# Editing a minibinder against an ACT domain-containing protein

The starting design is an 84-residue minibinder modelled against an ACT domain-containing protein from Planctomycetota. All structures and outcomes here are computed predictions, with no experimental check.

Target: MDKVGVSFRSTLSAEEVRTQFINPLRAILRTTKAGIYSNHLRQVDPHAEATEHLLVFEVRDFKEGLRLLRTELEKVGLPEGLALHNLNPSQPGY

Starting design: GLPFKINAEKSAVIFEFQKSDDEDVVIILQLARDKNGKLRPVNVEKYVVRKDGVTKAEPKKAVVDSLVAFLNAIDSLSKTVRLQ

Predicted complex (target, then binder):
């Protein structure tokens, strides 16, 4: 499976990130059998108001997985600073 | 969008894994960079979070090593992915 990252900045709690972003994204991947949710990574800087978040998913097809995740993010709301990443080391970045 | 960068000197890095509907595992890593710029753990804490409470647990070395390898892979990507 290919690894996809969804990164953003937010003041939401970990629980709010779970309910507002992780659960809908996990659900769309599960119902389409396109992938799974792997984990949630946070960087907490005591001097910053917003936390940097990285959601990690594993998808069967990188391009389709990106499309599904992007489409669902458009429905639930685009968080500040949203970026999608190819997290497969040594790949050319397709 | 902005690249995700590891700020070893300023930030704790927190991994959260949902083990089941009723159990999460949280691993907190404090990191430093070695002489080659690679991320190394300085302190690691593991917590098991259940609806009836939070307990501290011992992180397995193999798990910590895998997470640090993943962080180094992300760190390398954010340094080199500037193709366009």

The binder's first strand runs alongside a target strand, with binder A12, I14 and E16 making backbone hydrogen bonds to target V44, R42 and H40. Ahead of this strand, a binder loop lies against target Q43 and its neighbors. Binder E16 and D24 form salt bridges with target R18, while binder F70 and L77 meet target V56 and L87. Each trial alters the incumbent, the best design so far, and edits always name binder residues.

## Trial 1: F4Y

F4, in the binder's N-terminal loop, rests against target S7, L41, Q43, E52 and L54. With tyrosine there, the design scores far below the incumbent. No reliable pose emerges, perhaps because the added hydroxyl is hard to accommodate in this partly hydrophobic site.

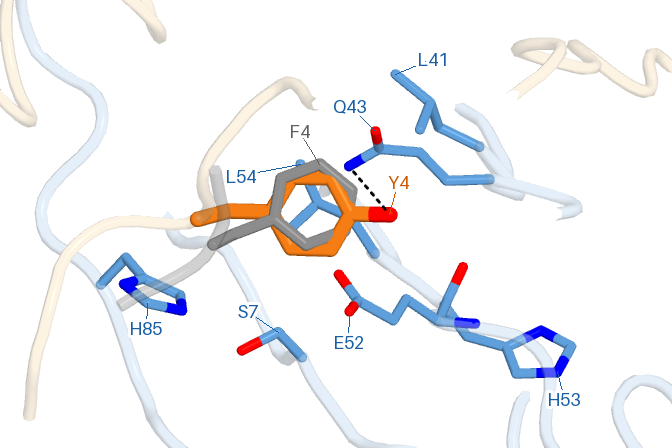
F4Y beside target L41, Q43, E52 and L54, with the old side chain gray, the new one orange and target residues blue. Dashes in these pictures mark polar contacts in a single prediction; the text follows the consensus of the predictions, so the two can differ.

## Trial 2: L2R

Binder L2, in the same loop, only grazes target A83 and H85. The arginine variant is predicted to bind more tightly and becomes the incumbent. R2 lies near the like charge of target R9, binder F70 gains contact with target L87, and binder F4 loses target Q43. These changes do not clearly explain the gain.

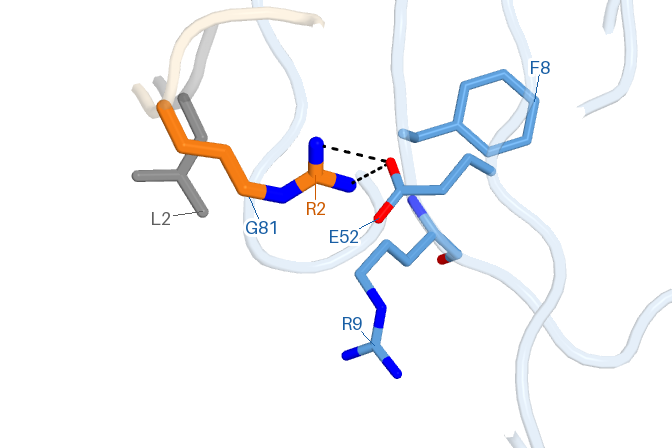
L2R with target F8, R9, E52 and G81.

## Trial 3: E16S

Binder E16 pairs its backbone with target H40 and its carboxylate with target R18. Serine greatly reduces predicted binding. The binder has no dependable placement, suggesting that the salt bridge, which serine cannot make, helps locate the strand.

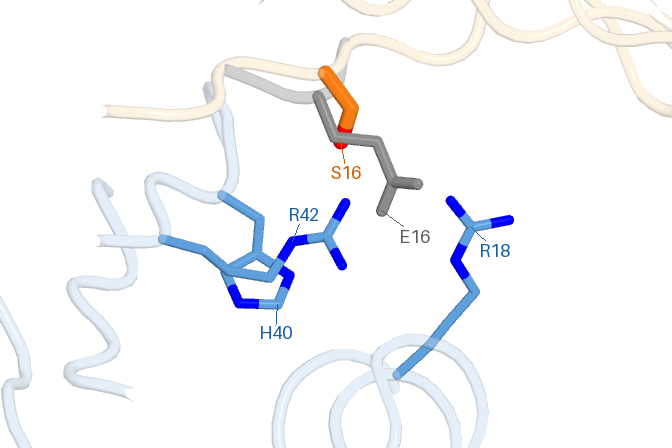
E16S with target R18, H40 and R42.

## Trial 4: I6S

Loop residue I6 of the binder brushes target Q43. The serine variant is far inferior by the score. S6 makes no steady contact, the pose shifts, and binder F4 loses target L41, E52 and L54, while binder E9 meets target H47. Isoleucine may support the loop shape that presents F4.

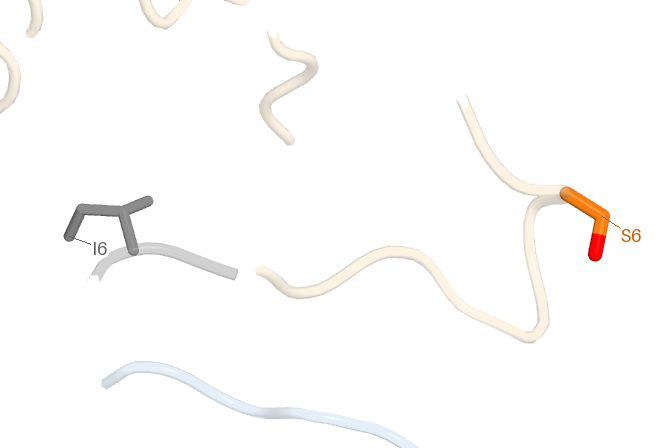
The I6S site, with no target residue close enough to draw.

## Trial 5: F4R

In the incumbent, binder F4 contacts target S7, L41, E52 and L54. Arginine is predicted to destabilize the complex severely. As with tyrosine, the pose is uncertain, so a nonpolar ring appears to suit the site better than a charge, despite nearby target E52.

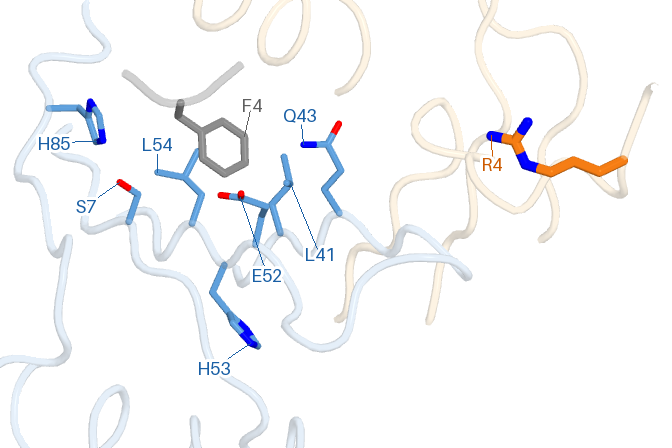
F4R with target S7, L41, E52 and L54.

## Trial 6: S11I+V13W+I14F+E16Q

Binder S11, V13 and I14 touch target Q43, L41 and R42 respectively, and E16 bridges to target R18. The combination scores far below the incumbent. The bulkier residues spread further over target R42 to D45, and backbone pairing survives. However, Q16 lacks the salt bridge, binder F4 loses target L41, and binder F70 loses target L87. Charge loss or crowding could be responsible, but no edit is isolated.

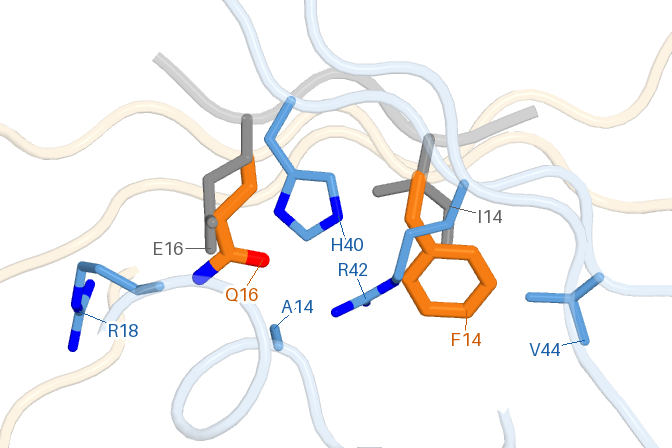
E16Q and I14F with target R18, H40, R42 and V44.

## Trial 7: V13Q

V13, on the binder's first strand, lies against target L41. With glutamine, the design is predicted to bind far more weakly. No convincing pose is found; a polar amide probably suits both the strand and the neighboring leucine less well than valine does.

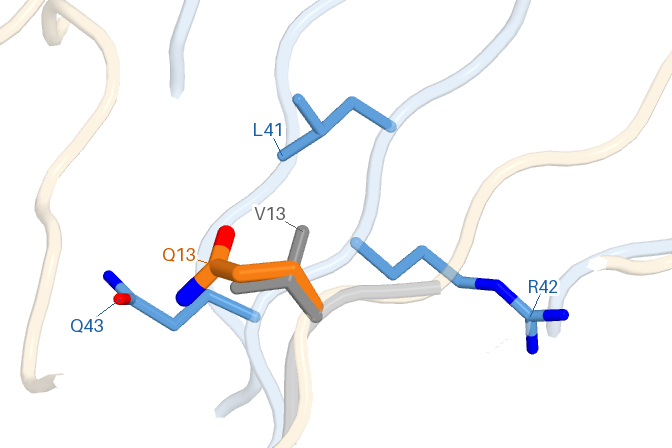
V13Q with target L41, R42 and Q43.

## Trial 8: I74V

I74, in the binder's helix, makes light contact with target L54 and L87. Shortening it to valine reduces predicted binding. V74 retains only the glancing contact with L87, so the missing carbon may help fill the space between helix and target.

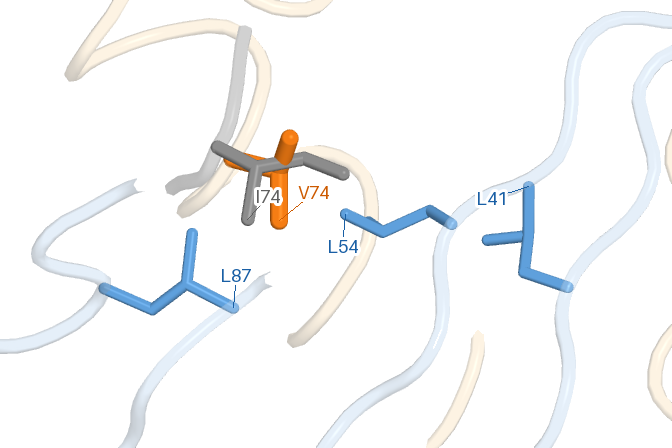
I74V with target L41, L54 and L87.

## Trial 9: I6P+N7S+F17L+I74T

Binder I6 grazes target Q43, and N7 makes a backbone hydrogen bond to it. Binder F17 meets target N39, while I74 skims target L54 and L87. The variant is much inferior by the score. In a different pose, P6 and S7 have no steady contacts, L17 touches target N39 and L41, and T74 brushes target H85. Replacing I6 and I74 may contribute, as both fared poorly in single edits.

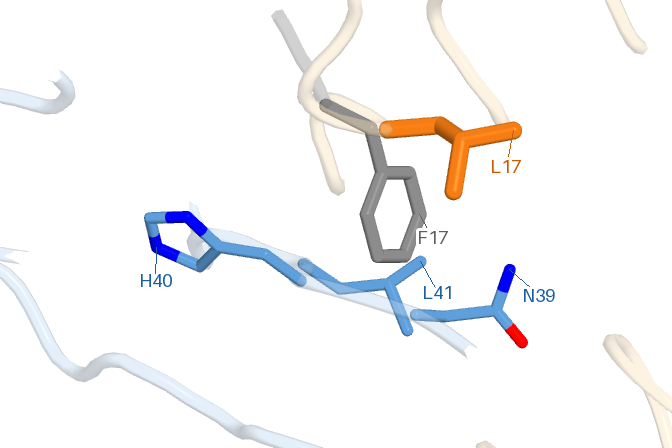
F17L with target N39, H40 and L41.

## Trial 10: I14V

Binder I14 meets target R42 through both backbone hydrogen bonding and side-chain contact. Valine improves predicted binding and is carried forward. Both interactions persist, binder E16 adds a salt bridge to R42, and binder F4 regains target Q43. The smaller side chain may give R42 room while still favoring a strand.

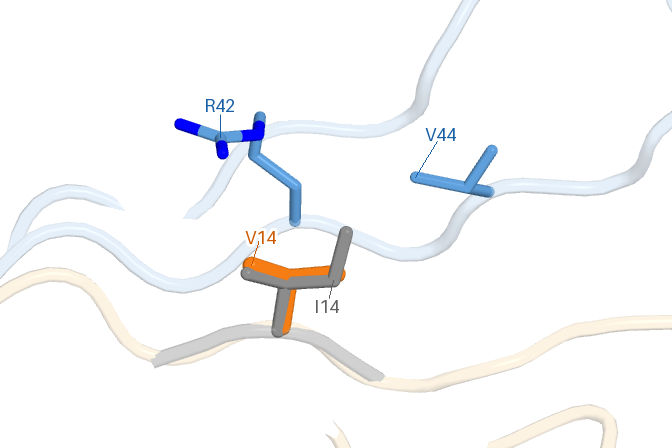
I14V with target R42 and V44.

## Trial 11: K5P+A12Y+F17K+K79G

Binder K5 and A12 make backbone hydrogen bonds to target Q43 and V44 respectively. Binder F17 rests on target N39, and K79 grazes target H85 and N86. Together the edits are predicted to stabilize the complex, giving a new incumbent.

P5 keeps the bond to Q43, Y12 adds side-chain contact with V44, K17 only skims target S38 and N39, and the G79 backbone bonds to H85. Binder P3 gains target H85 and L87, binder F4 trades target S7 for R42, and binder V13 loses target L41. A stiffer loop and better coverage of V44 may help, but the credit belongs to the set.

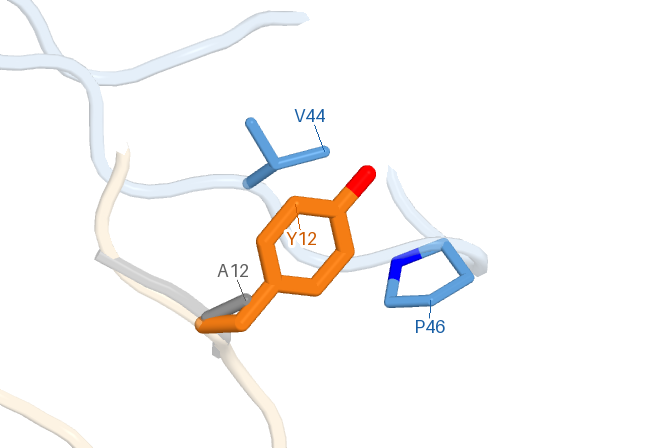
A12Y with target V44 and P46.

## Trial 12: V14D

Binder V14 pairs with the backbone of target R42 and touches its side chain. The aspartate variant scores below the incumbent and is dropped. D14 keeps these contacts and even forms a salt bridge with R42. Aspartate's poor strand propensity may outweigh that attraction.

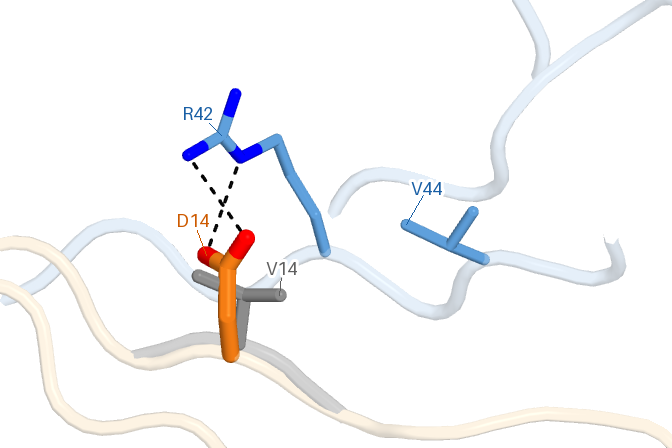
V14D with target R42 and V44.

## Trial 13: L83M

L83, in the binder's C-terminal tail, now nestles among target R70, L78, L82 and L84. With methionine, predicted binding is essentially unchanged, and leucine stays. M83 touches the same residues, suggesting that either hydrophobic side chain fits.

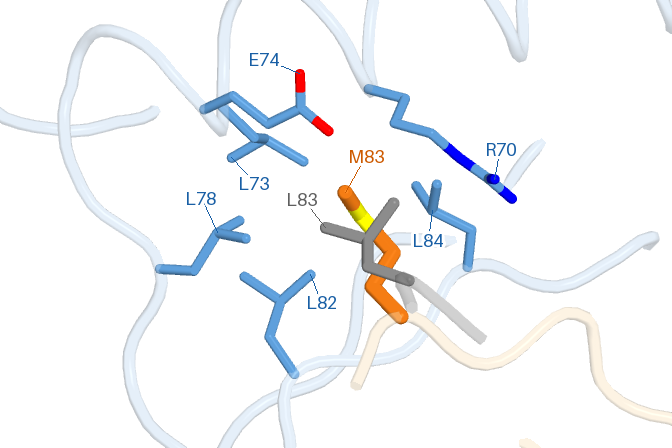
L83M with target R70, L78, L82 and L84.

## Trial 14: R2Q+K10Q+S11I+L77E

Binder R2 brushes target H85, and K10 brushes target V44, D45 and P46. Binder S11 contacts target Q43, and L77 contacts target L87. This set is predicted to bind much more weakly. The glutamines keep the light contacts and I11 adds target D45, but E77 has no steady partner and binder F70 loses target L41. Losing the leucine contact at 77 is a plausible cause, though it is not tested alone.

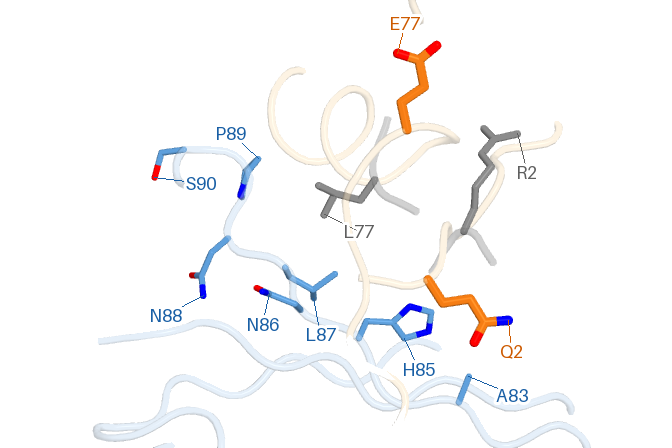
L77E and R2Q with target H85, N86 and L87.

## Trial 15: P5D

Binder P5 hydrogen-bonds through its backbone to target Q43. Aspartate is predicted to destabilize the complex greatly. That bond remains, yet binder T80 loses contact with target H85, and binder V81 loses target L66 and its backbone pairing with target L84. Proline may steady the loop in a way that helps seat the tail.

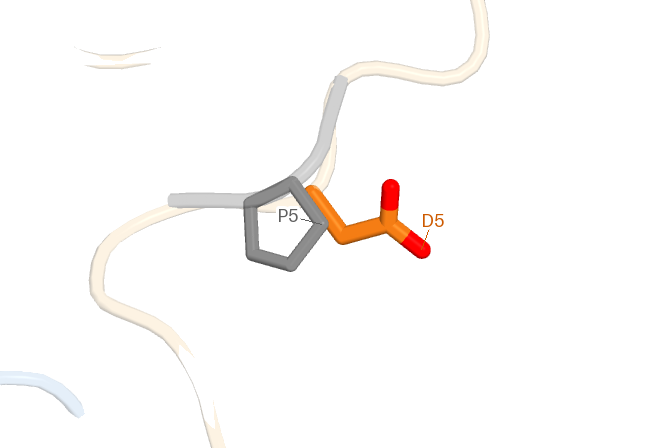
The P5D site, with no target residue close enough to draw.

## Trial 16: V63E

V63, in the binder's helix, has no consistent target contact. The glutamate variant is superior by the score and becomes the incumbent. E63 also stays off the target, while binder F4 gains target H53 and binder L71 replaces F70 against target L41. The benefit is presumably indirect, perhaps a small adjustment of the helix.

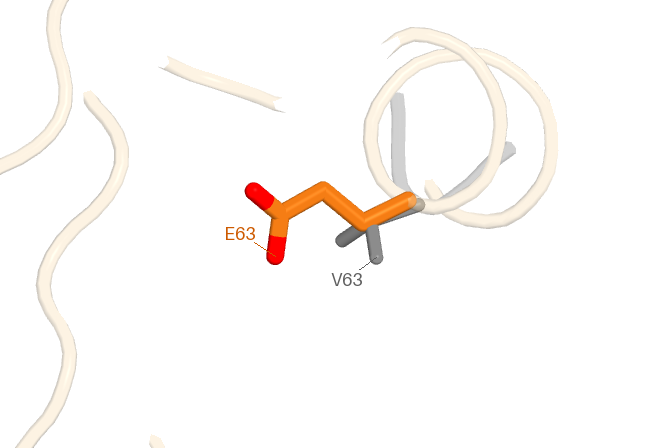
The V63E site, with no target residue close enough to draw.

## Trial 17: D24S

D24, on the binder's second strand, forms a salt bridge with target R18. The serine variant scores about level with the incumbent, which is retained. S24 makes no steady contact, so this bridge seems dispensable, possibly because binder E16 also engages R18.

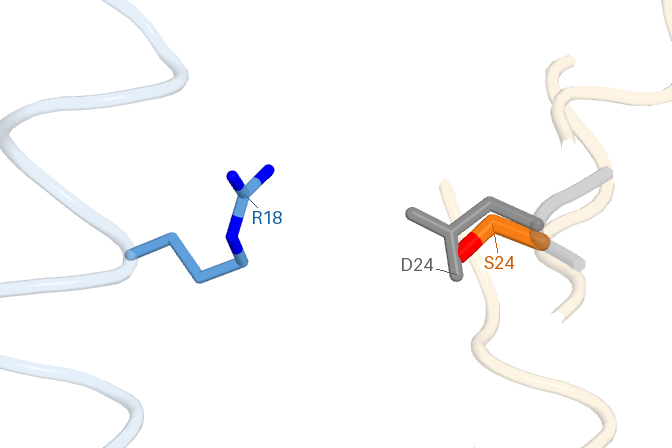
D24S with target R18.

## Trial 18: F4L+P5M+Y12Q+F15Y

Binder F4 contacts target L41 to Q43 and E52 to L54, and P5 bonds to Q43. Binder Y12 covers target V44, while F15 meets target N39 and L41. Predicted binding is sharply reduced. L4 reaches only target L54 and H85, and Q12 keeps just its backbone pairing; M5 and Y15 preserve the earlier contacts. Binder P3 loses target H85 and L87, and binder T80 loses its hydrogen bond to H85. The emptier site at position 4 may matter, but the effects cannot be separated.

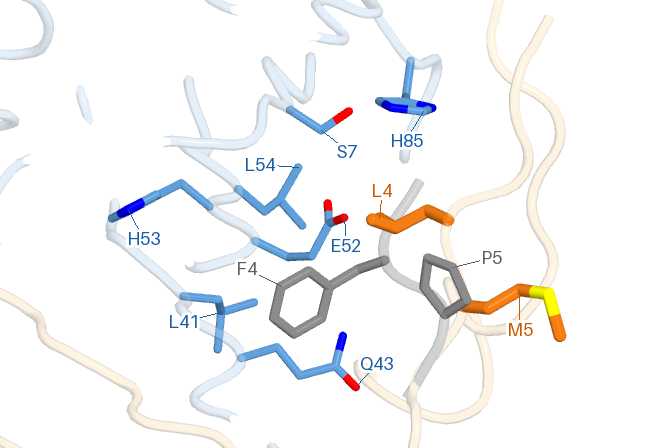
F4L and P5M with target L41, Q43, L54 and H85.

## Trial 19: P5G

Binder P5 again starts with its backbone bonded to target Q43. The glycine variant scores below the incumbent. The bond survives, binder S11 gains a hydrogen bond to Q43 and contact with target D45, and binder F70 returns to target L41. These additions do not explain the decline; as with aspartate, lost loop rigidity may.

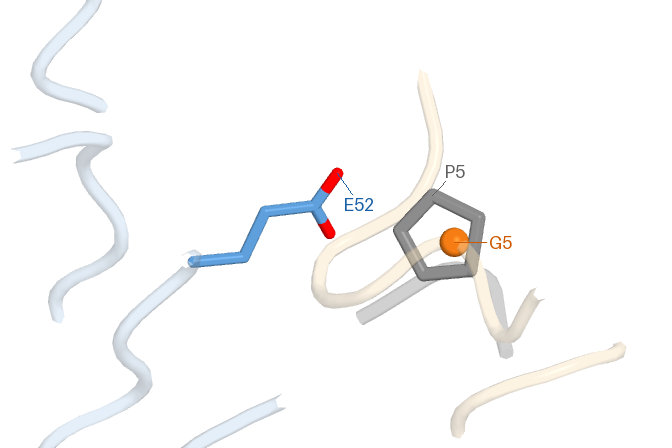
P5G with target E52.

## The resulting design

The best design carries L2R+K5P+A12Y+I14V+F17K+V63E+K79G. It scores far above the start, and its interface is predicted with confidence.

Final design: GRPFPINAEKSYVVFEKQKSDDEDVVIILQLARDKNGKLRPVNVEKYVVRKDGVTKAEPKKAEVDSLVAFLNAIDSLSGTVRLQ

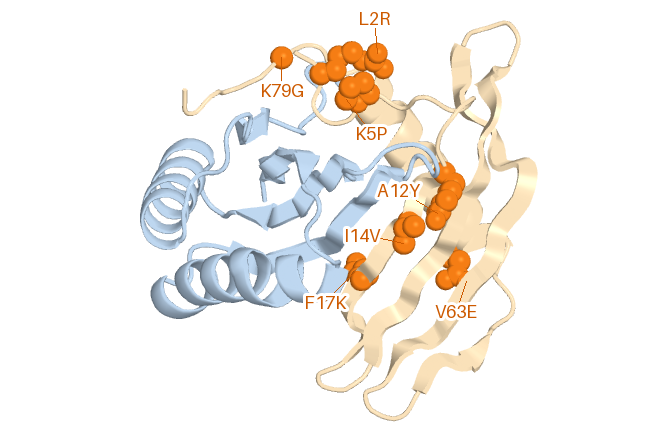
The whole final complex, with the target pale blue, the binder pale orange and side chains that differ from the start as orange spheres.

## What the target wants from a binder

The predictions favor a strand paired with target H40, R42 and V44 through binder positions 16, 14 and 12. Position 16 does best with glutamate facing target R18, whereas the bridge from binder D24 appears optional. Position 14 prefers valine to isoleucine or aspartate, and position 13 prefers valine to glutamine. Tyrosine at 12 covers target V44, though its benefit is not isolated.

In the preceding loop, the predictions favor phenylalanine at 4 against target L41 and L54, supported by proline at 5 and isoleucine at 6. Toward the C-terminus, binder I74 does better than valine, L77 meets target L87, V81 pairs with target L84, and position 83 accepts leucine or methionine. Arginine at 2 and glutamate at 63 help for less evident reasons.

The changes to avoid are polar groups at 4 or 13, loss of the charge at 16, and a more flexible residue at 5. Added contacts alone, even a salt bridge, do not ensure tighter predicted binding.